The target is a SirA family protein from Clostridia: MHEIDCLGDMCPIPIMKLKQCREIKEHGGQIKLVTDHSCVVESIGSYCRKMHLKMETVEPMNGIWELYITV

We start from this antibody Fv: VH: QVQLQQSAAELARPGASVKMSCKASGYTFTSYYIHWVKQRPGQGLEWIGYILPRYGKIEYNQNFKDKTTLTADKSSSTAYMQLNSLTSEDSAVYYCARGDKRRGLDYWGQGTLVTVSA VL: DIVLTQSPASLAVSLGQRATISCRASESLLESGANKLNWFQQTPGQPPKLLIYGASKLHSGVPARFSGSGSGTDFSLNIHPMEEDDTAMYFCQQGFFRRYTFGGGTKLEIK

The two are predicted to dock like this:
Amino acid sequence: MHEIDCLGDMCPIPIMKLKQCREIKEHGGQIKLVTDHSCVVESIGSYCRKMHLKMETVEPMNGIWELYITV
Amino acid sequence: QVQLQQSAAELARPGASVKMSCKASGYTFTSYYIHWVKQRPGQGLEWIGYILPRYGKIEYNQNFKDKTTLTADKSSSTAYMQLNSLTSEDSAVYYCARGDKRRGLDYWGQGTLVTVSA
Amino acid sequence: DIVLTQSPASLAVSLGQRATISCRASESLLESGANKLNWFQQTPGQPPKLLIYGASKLHSGVPARFSGSGSGTDFSLNIHPMEEDDTAMYFCQQGFFRRYTFGGGTKLEIK
Repeated sequence: MHEIDCLGDMCPIPIMKLKQCREIKEHGGQIKLVTDHSCVVESIGSYCRKMHLKMETVEPMNGIWELYITV
Repeated sequence: QVQLQQSAAELARPGASVKMSCKASGYTFTSYYIHWVKQRPGQGLEWIGYILPRYGKIEYNQNFKDKTTLTADKSSSTAYMQLNSLTSEDSAVYYCARGDKRRGLDYWGQGTLVTVSA
Repeated sequence: DIVLTQSPASLAVSLGQRATISCRASESLLESGANKLNWFQQTPGQPPKLLIYGASKLHSGVPARFSGSGSGTDFSLNIHPMEEDDTAMYFCQQGFFRRYTFGGGTKLEIK
């Protein structure tokens, strides 16, 4: 599983990091993205719906989200 | 119940280093930030930095970046702060406090007094 | 860093009266609809205690005579009615994004 640390990153940095990862470019794998901004959850969610990618979201602590994406 | 138990007072000479601890209990250690705050006698509060134990993420106040090192041990639910190159300006009480992004610094340790004297 | 300016530096209030403490931020503390401004009480020899978070939300176990208000850059802490146990230092604190700063403090005493 590829982990992407987006703690402290504002939109659009997290979506840019996601689009640059090998799993997206090669159409396969699992990604964990960590963010502390709710706008990122919306942005990544919209992208995943558009690209037909499965995404699960958990909030393991207040104001921190882990996004699990299957490509 | 939430508790942050800090280590005992330190007496140190100029130029030395000290390392203090903050033991957390009564909550899930990895679900909160641990912040460190300095208070010199009769003075206000200065934010030093935080560590987020879940990811090992650390942020420092620029003024403390070269003075301090923050670490955490998840297995013992303990955060640590090391102060380097001590001067009399470092004589203060140092607090640890837990927090999250929404509710701020809701529980504090009792403080560790550091006294730097020749 | 965001500077927090508290006023007054010292305040004396009679029992049962209203105490009001101001905090002004050098930049807006509004992040995604939430004001990242907190208030703390500190009695001598004790650590600070959280009173108010998010500018106006009362922390668990804090008496209802404490209240906070304001938005953006201008904030207030109110204590009404003033009680003997409220003699303390009061600090505002901001946690906007990744930077944390405290106001200079206000000493509150019984008149």

The site centres on the target's E59–E66 hairpin, the L7–M10 loop, and the stretch from V34 through D36 and H37 into a helix. Numbering is sequential along each chain. Antibody residues are marked heavy-chain or light-chain, and unmarked residues are the target's. All structures and binding outcomes here come from computation, not measurement.

Round one pairs heavy-chain G99→F and heavy-chain K101→P in CDR-H3. The glycine has no lasting target contact, while the lysine salt-bridges D36 and rests against G63. Computed binding goes down sharply. Proline keeps only G63, and phenylalanine finds no partner. Added bulk or stiffness may distort the loop. We keep the parent sequence, our best so far, until something beats it.

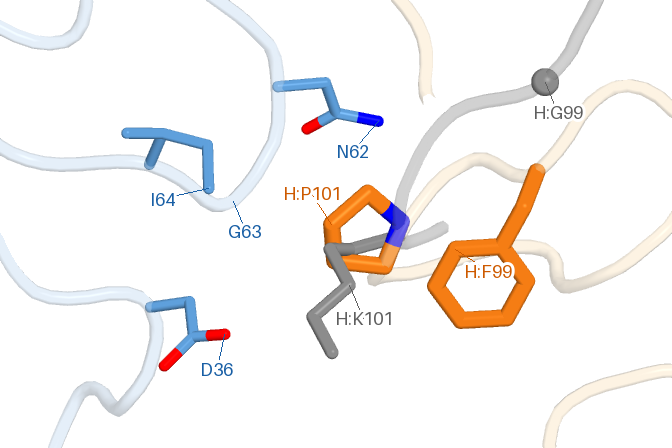
Heavy-chain K101→P and G99→F near target D36 and N62–I64, with old side chains gray, new ones orange and target residues blue. Here and below, any dashes link polar atoms that lie close in one sampled model; only those that persist from model to model count as bonds in the text.

Round two tries heavy-chain L52→K in CDR-H2, where leucine lies against M61, and heavy-chain R103→S in CDR-H3, where arginine grazes N62. Computed binding falls steeply. No reliable pose emerges, so contacts cannot tell us why.

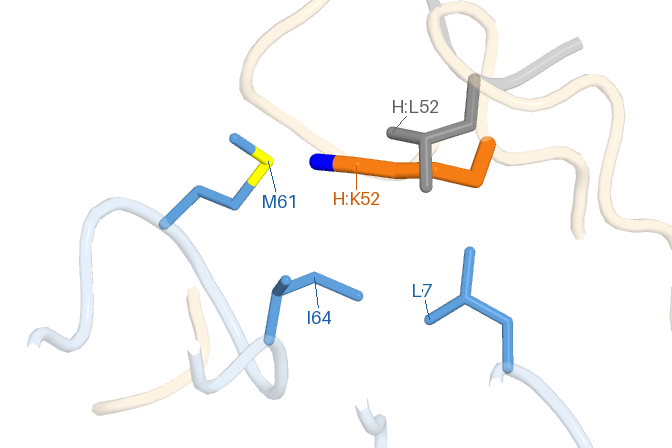
Heavy-chain L52→K beside target L7, M61 and I64.

In round three, heavy-chain R54→Y replaces a CDR-H2 arginine that touches P60 and salt-bridges E66, and heavy-chain K101→G removes the lysine paired with D36. Computed binding goes up, and both mutations enter the parent sequence. The tyrosine settles on M61, the glycine hydrogen-bonds backbone to backbone with N62, and heavy-chain Y33 gains a hydrogen bond to D36. A closer fit may outweigh the lost salt bridges, though neither mutation earns the credit alone.

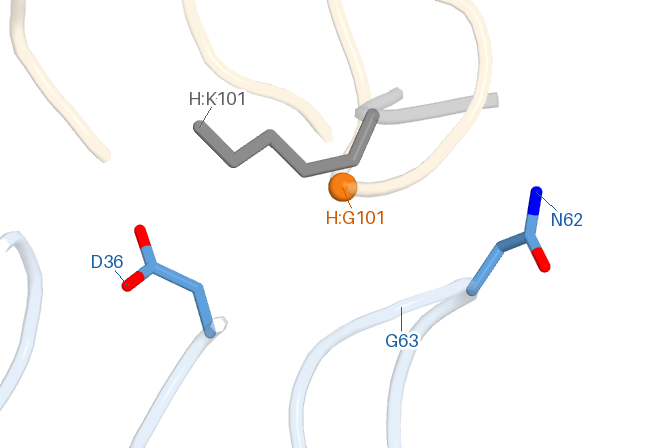
Heavy-chain K101→G beside target D36, N62 and G63.

Round four makes light-chain F97→G, removing a CDR-L3 ring that leans on M10. Computed binding goes up, so we keep it. Glycine only brushes M10, while light-chain K36 gains a hydrogen bond to the D36 backbone and light-chain E31 loses one to H37. Perhaps the freed space lets neighbouring loops settle.

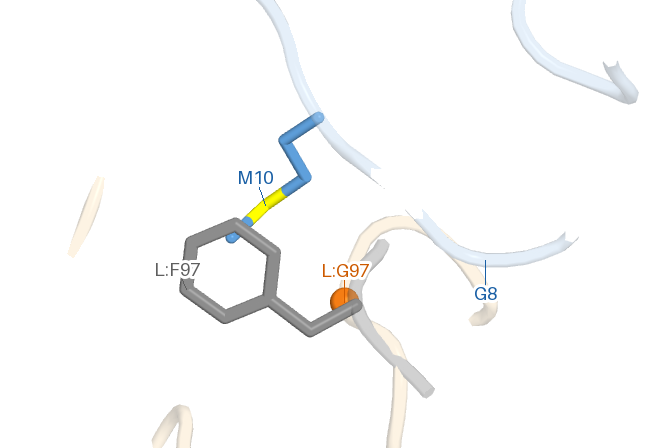
Light-chain F97→G near target G8 and M10.

Round five tests heavy-chain G101→P, replacing the glycine bonded to the N62 backbone. Computed binding goes down. Proline touches D36, G63 and I64, but that bond is gone. Its rigid ring and missing amide hydrogen probably suit this spot poorly.

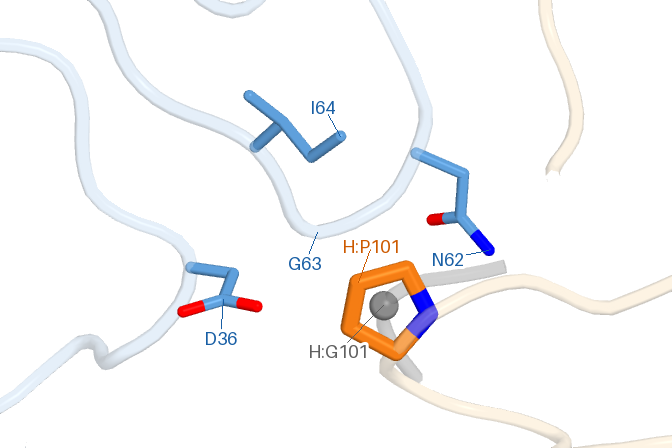
Heavy-chain G101→P among target D36 and N62–I64.

Round six combines heavy-chain R102→W with light-chain E31→S. The CDR-H3 arginine salt-bridges E59 and hydrogen-bonds to N62; the CDR-L1 glutamate bonds to the backbone of S38 and C39. The pair sends computed binding down. Tryptophan spreads over S38, N62, G63 and W65, while serine scarcely reaches the target. The added packing apparently cannot repay the lost polar bonds.

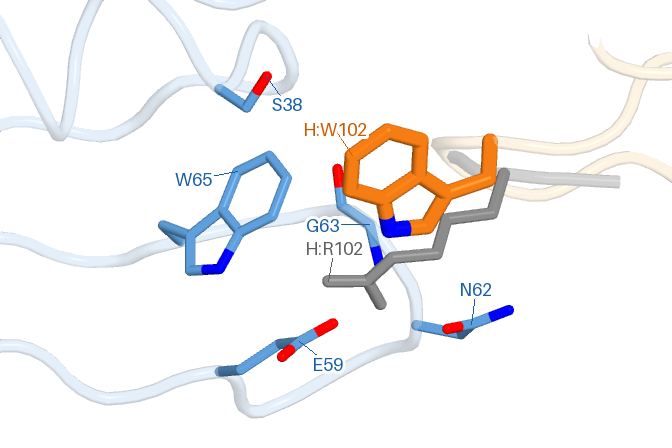
Heavy-chain R102→W with target S38, E59, N62, G63 and W65.

Round seven brings heavy-chain S31→I, at a CDR-H1 serine grazing M61, and heavy-chain Y55→L, at a CDR-H2 tyrosine that covers L7, V34 and M61 and hydrogen-bonds to E66. Computed binding goes far down, leaving no trustworthy pose. Losing the tyrosine's ring and hydroxyl is a plausible cause, though not an isolated one.

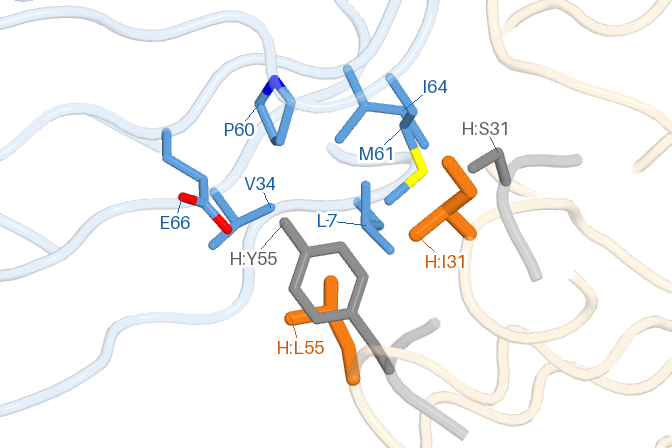
Heavy-chain Y55→L and S31→I near target L7, V34, M61 and E66.

In round eight, heavy-chain G101→H and heavy-chain R102→Y replace the glycine bonded to N62 and the arginine paired with E59. We see a large drop in computed binding. Histidine bonds to the D36 backbone, and tyrosine lies along N62, G63 and W65. Both original links vanish, and either loss could matter.

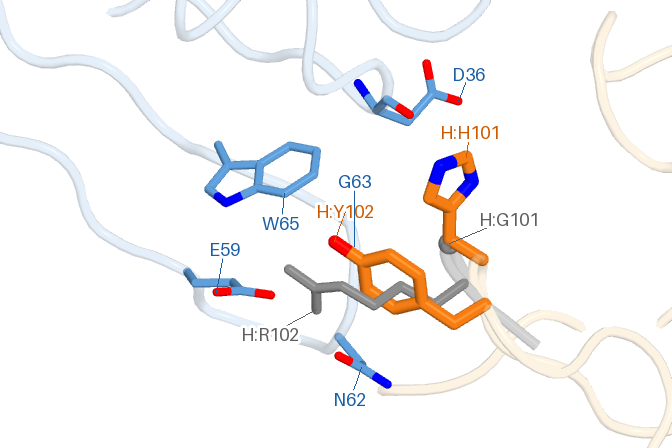
Heavy-chain R102→Y and G101→H near target D36, E59, N62 and W65.

Round nine tries heavy-chain K57→I, at a CDR-H2 lysine that salt-bridges D5 and touches L7, with heavy-chain G101→N, at the backbone link to N62. Computed binding goes down a long way. Isoleucine hardly meets D5 or L7, and asparagine bonds to the G63 backbone instead. The missing charge and altered backbone pairing may both contribute.

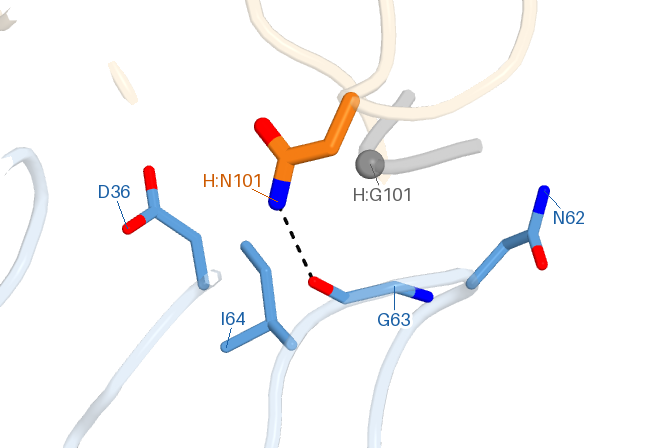
Heavy-chain G101→N beside target D36 and N62–I64.

Round ten makes heavy-chain S31→M, where serine just skims M61. Computed binding holds about level, and the parent sequence stays. Methionine does rest against M61, but that extra hydrophobic contact seems to add little.

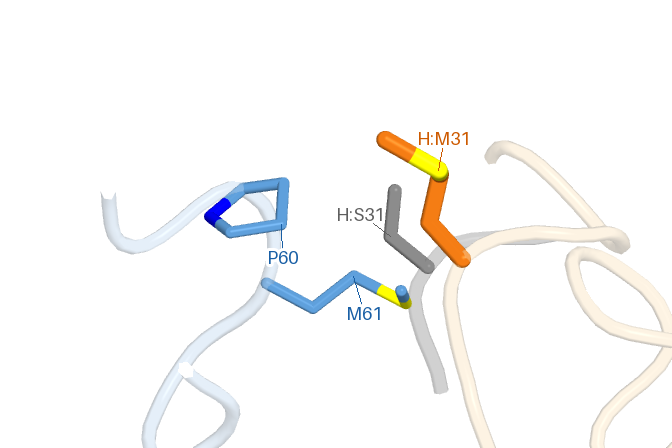
Heavy-chain S31→M near target P60 and M61.

Round eleven pairs heavy-chain Y33→R with light-chain E31→H. The CDR-H1 tyrosine bonds to D36 and touches I64; the glutamate holds the S38–C39 backbone. Computed binding is essentially unchanged, so neither is kept. Arginine salt-bridges D36, and histidine shifts to M10. The new charge pair may offset the light-chain hydrogen bonds that disappear.

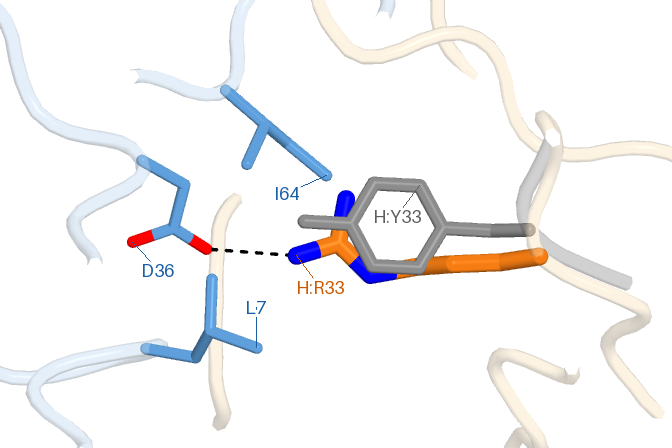
Heavy-chain Y33→R with target L7, D36 and I64.

In round twelve, light-chain E31→D shortens the acid holding S38 and C39. Light-chain F96→Y adds a hydroxyl to a CDR-L3 residue that touches M10 and bonds through its backbone to H37. Computed binding goes up, and both join the parent sequence. Aspartate keeps the backbone bonds and adds hydrogen bonding to S38, while tyrosine also leans on H37. The shorter acid may fit the helix's start more snugly, but either mutation could be responsible.

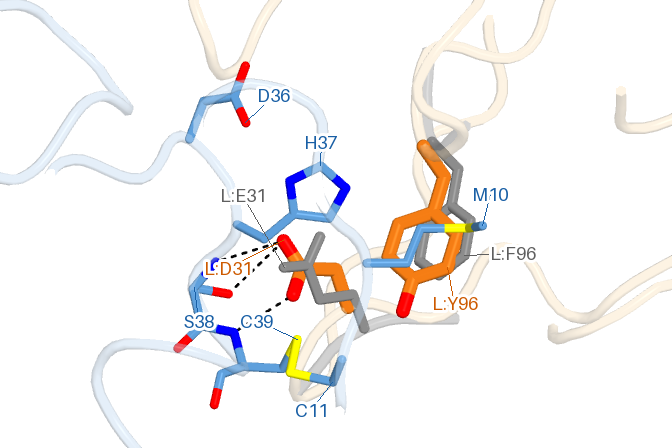
Light-chain E31→D and F96→Y near target M10 and H37–C39.

Round thirteen tries heavy-chain Y33→R, at the contact with D36 and I64, alongside light-chain D31→W, at the acid gripping S38 and C39. Computed binding goes down. Arginine again salt-bridges D36, while tryptophan meets M10 and C39 without hydrogen bonds. Since arginine was tolerated in an earlier pairing, suspicion falls on replacing the aspartate.

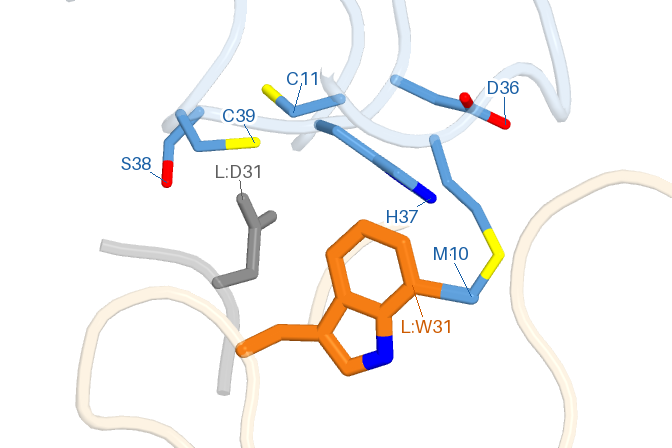
Light-chain D31→W beside target M10 and H37–C39.

Round fourteen takes heavy-chain K57→L, at the D5 salt bridge, and heavy-chain G101→E, at the N62 backbone bond. Computed binding drops heavily. Without a dependable pose we can only speculate, but removing a positive charge and adding a negative one seems ill suited to this acidic surface.

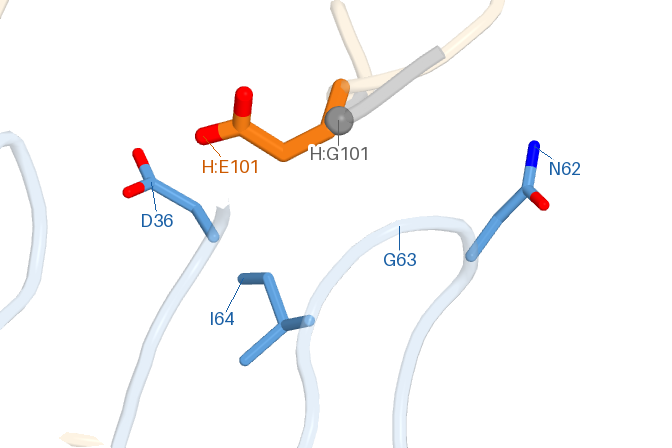
Heavy-chain G101→E near target D36 and N62–I64.

In round fifteen, heavy-chain Y33→F removes the hydroxyl facing D36, and heavy-chain Y55→N replaces the tyrosine spanning L7, V34, M61 and E66. Down goes computed binding. Phenylalanine keeps I64 but loses the D36 bond, and asparagine only grazes L7. Heavy-chain Y54 takes over bonding to E66, apparently without making up the difference.

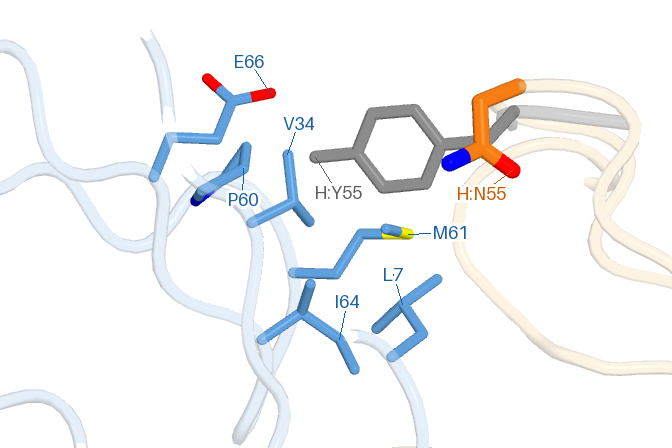
Heavy-chain Y55→N with target L7, V34, M61 and E66.

Round sixteen combines heavy-chain S31→L, at a serine now resting on M61, with light-chain Y96→D, at the ring against M10 and H37. Computed binding goes down steeply. Leucine retains M61, but aspartate trades the ring's contacts for a backbone bond with G8. Lost aromatic packing is the likelier cause, since the heavy-chain position accepted methionine earlier.

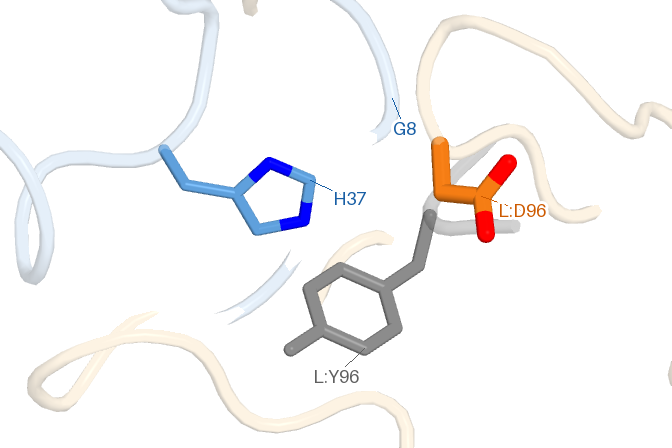
Light-chain Y96→D near target G8 and H37, with the old binder overlaid on the new pose.

The best design overall comes from round twelve: VH: QVQLQQSAAELARPGASVKMSCKASGYTFTSYYIHWVKQRPGQGLEWIGYILPYYGKIEYNQNFKDKTTLTADKSSSTAYMQLNSLTSEDSAVYYCARGDGRRGLDYWGQGTLVTVSA VL: DIVLTQSPASLAVSLGQRATISCRASESLLDSGANKLNWFQQTPGQPPKLLIYGASKLHSGVPARFSGSGSGTDFSLNIHPMEEDDTAMYFCQQGYGRRYTFGGGTKLEIK

It carries heavy-chain R54→Y and K101→G, plus light-chain E31→D, F96→Y and F97→G. Its computed binding is far above the starting design's, and its interface is confidently predicted.

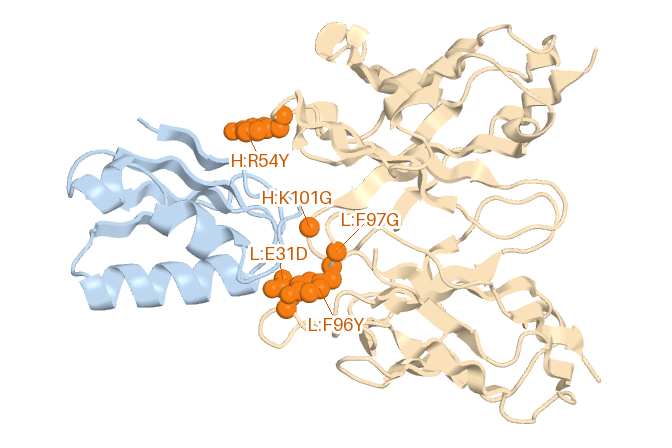
The final complex, with the target pale blue, the binder pale orange and changed side chains as orange spheres.

So what does this target want? The predictions favor positive charges at particular acids: heavy-chain K57 at D5, heavy-chain R102 at E59 and, though never varied, light-chain R98 at D9. They favor tyrosines on the hydrophobic patches, with heavy-chain Y33 and heavy-chain Y55 also hydrogen-bonding to D36 and E66, heavy-chain Y54 on M61, and light-chain Y96 on M10 and H37. They also favor glycine at heavy-chain 101, pairing with the N62 backbone, glycine at light-chain 97, and a short acid at light-chain 31 against S38 and C39.

They discourage larger residues at heavy-chain 101, swapping heavy-chain K57 or R102 for uncharged bulk, and stripping the rings from heavy-chain 55 or light-chain 96. Most of that evidence comes from paired mutations, so the preference at any one position remains an inference.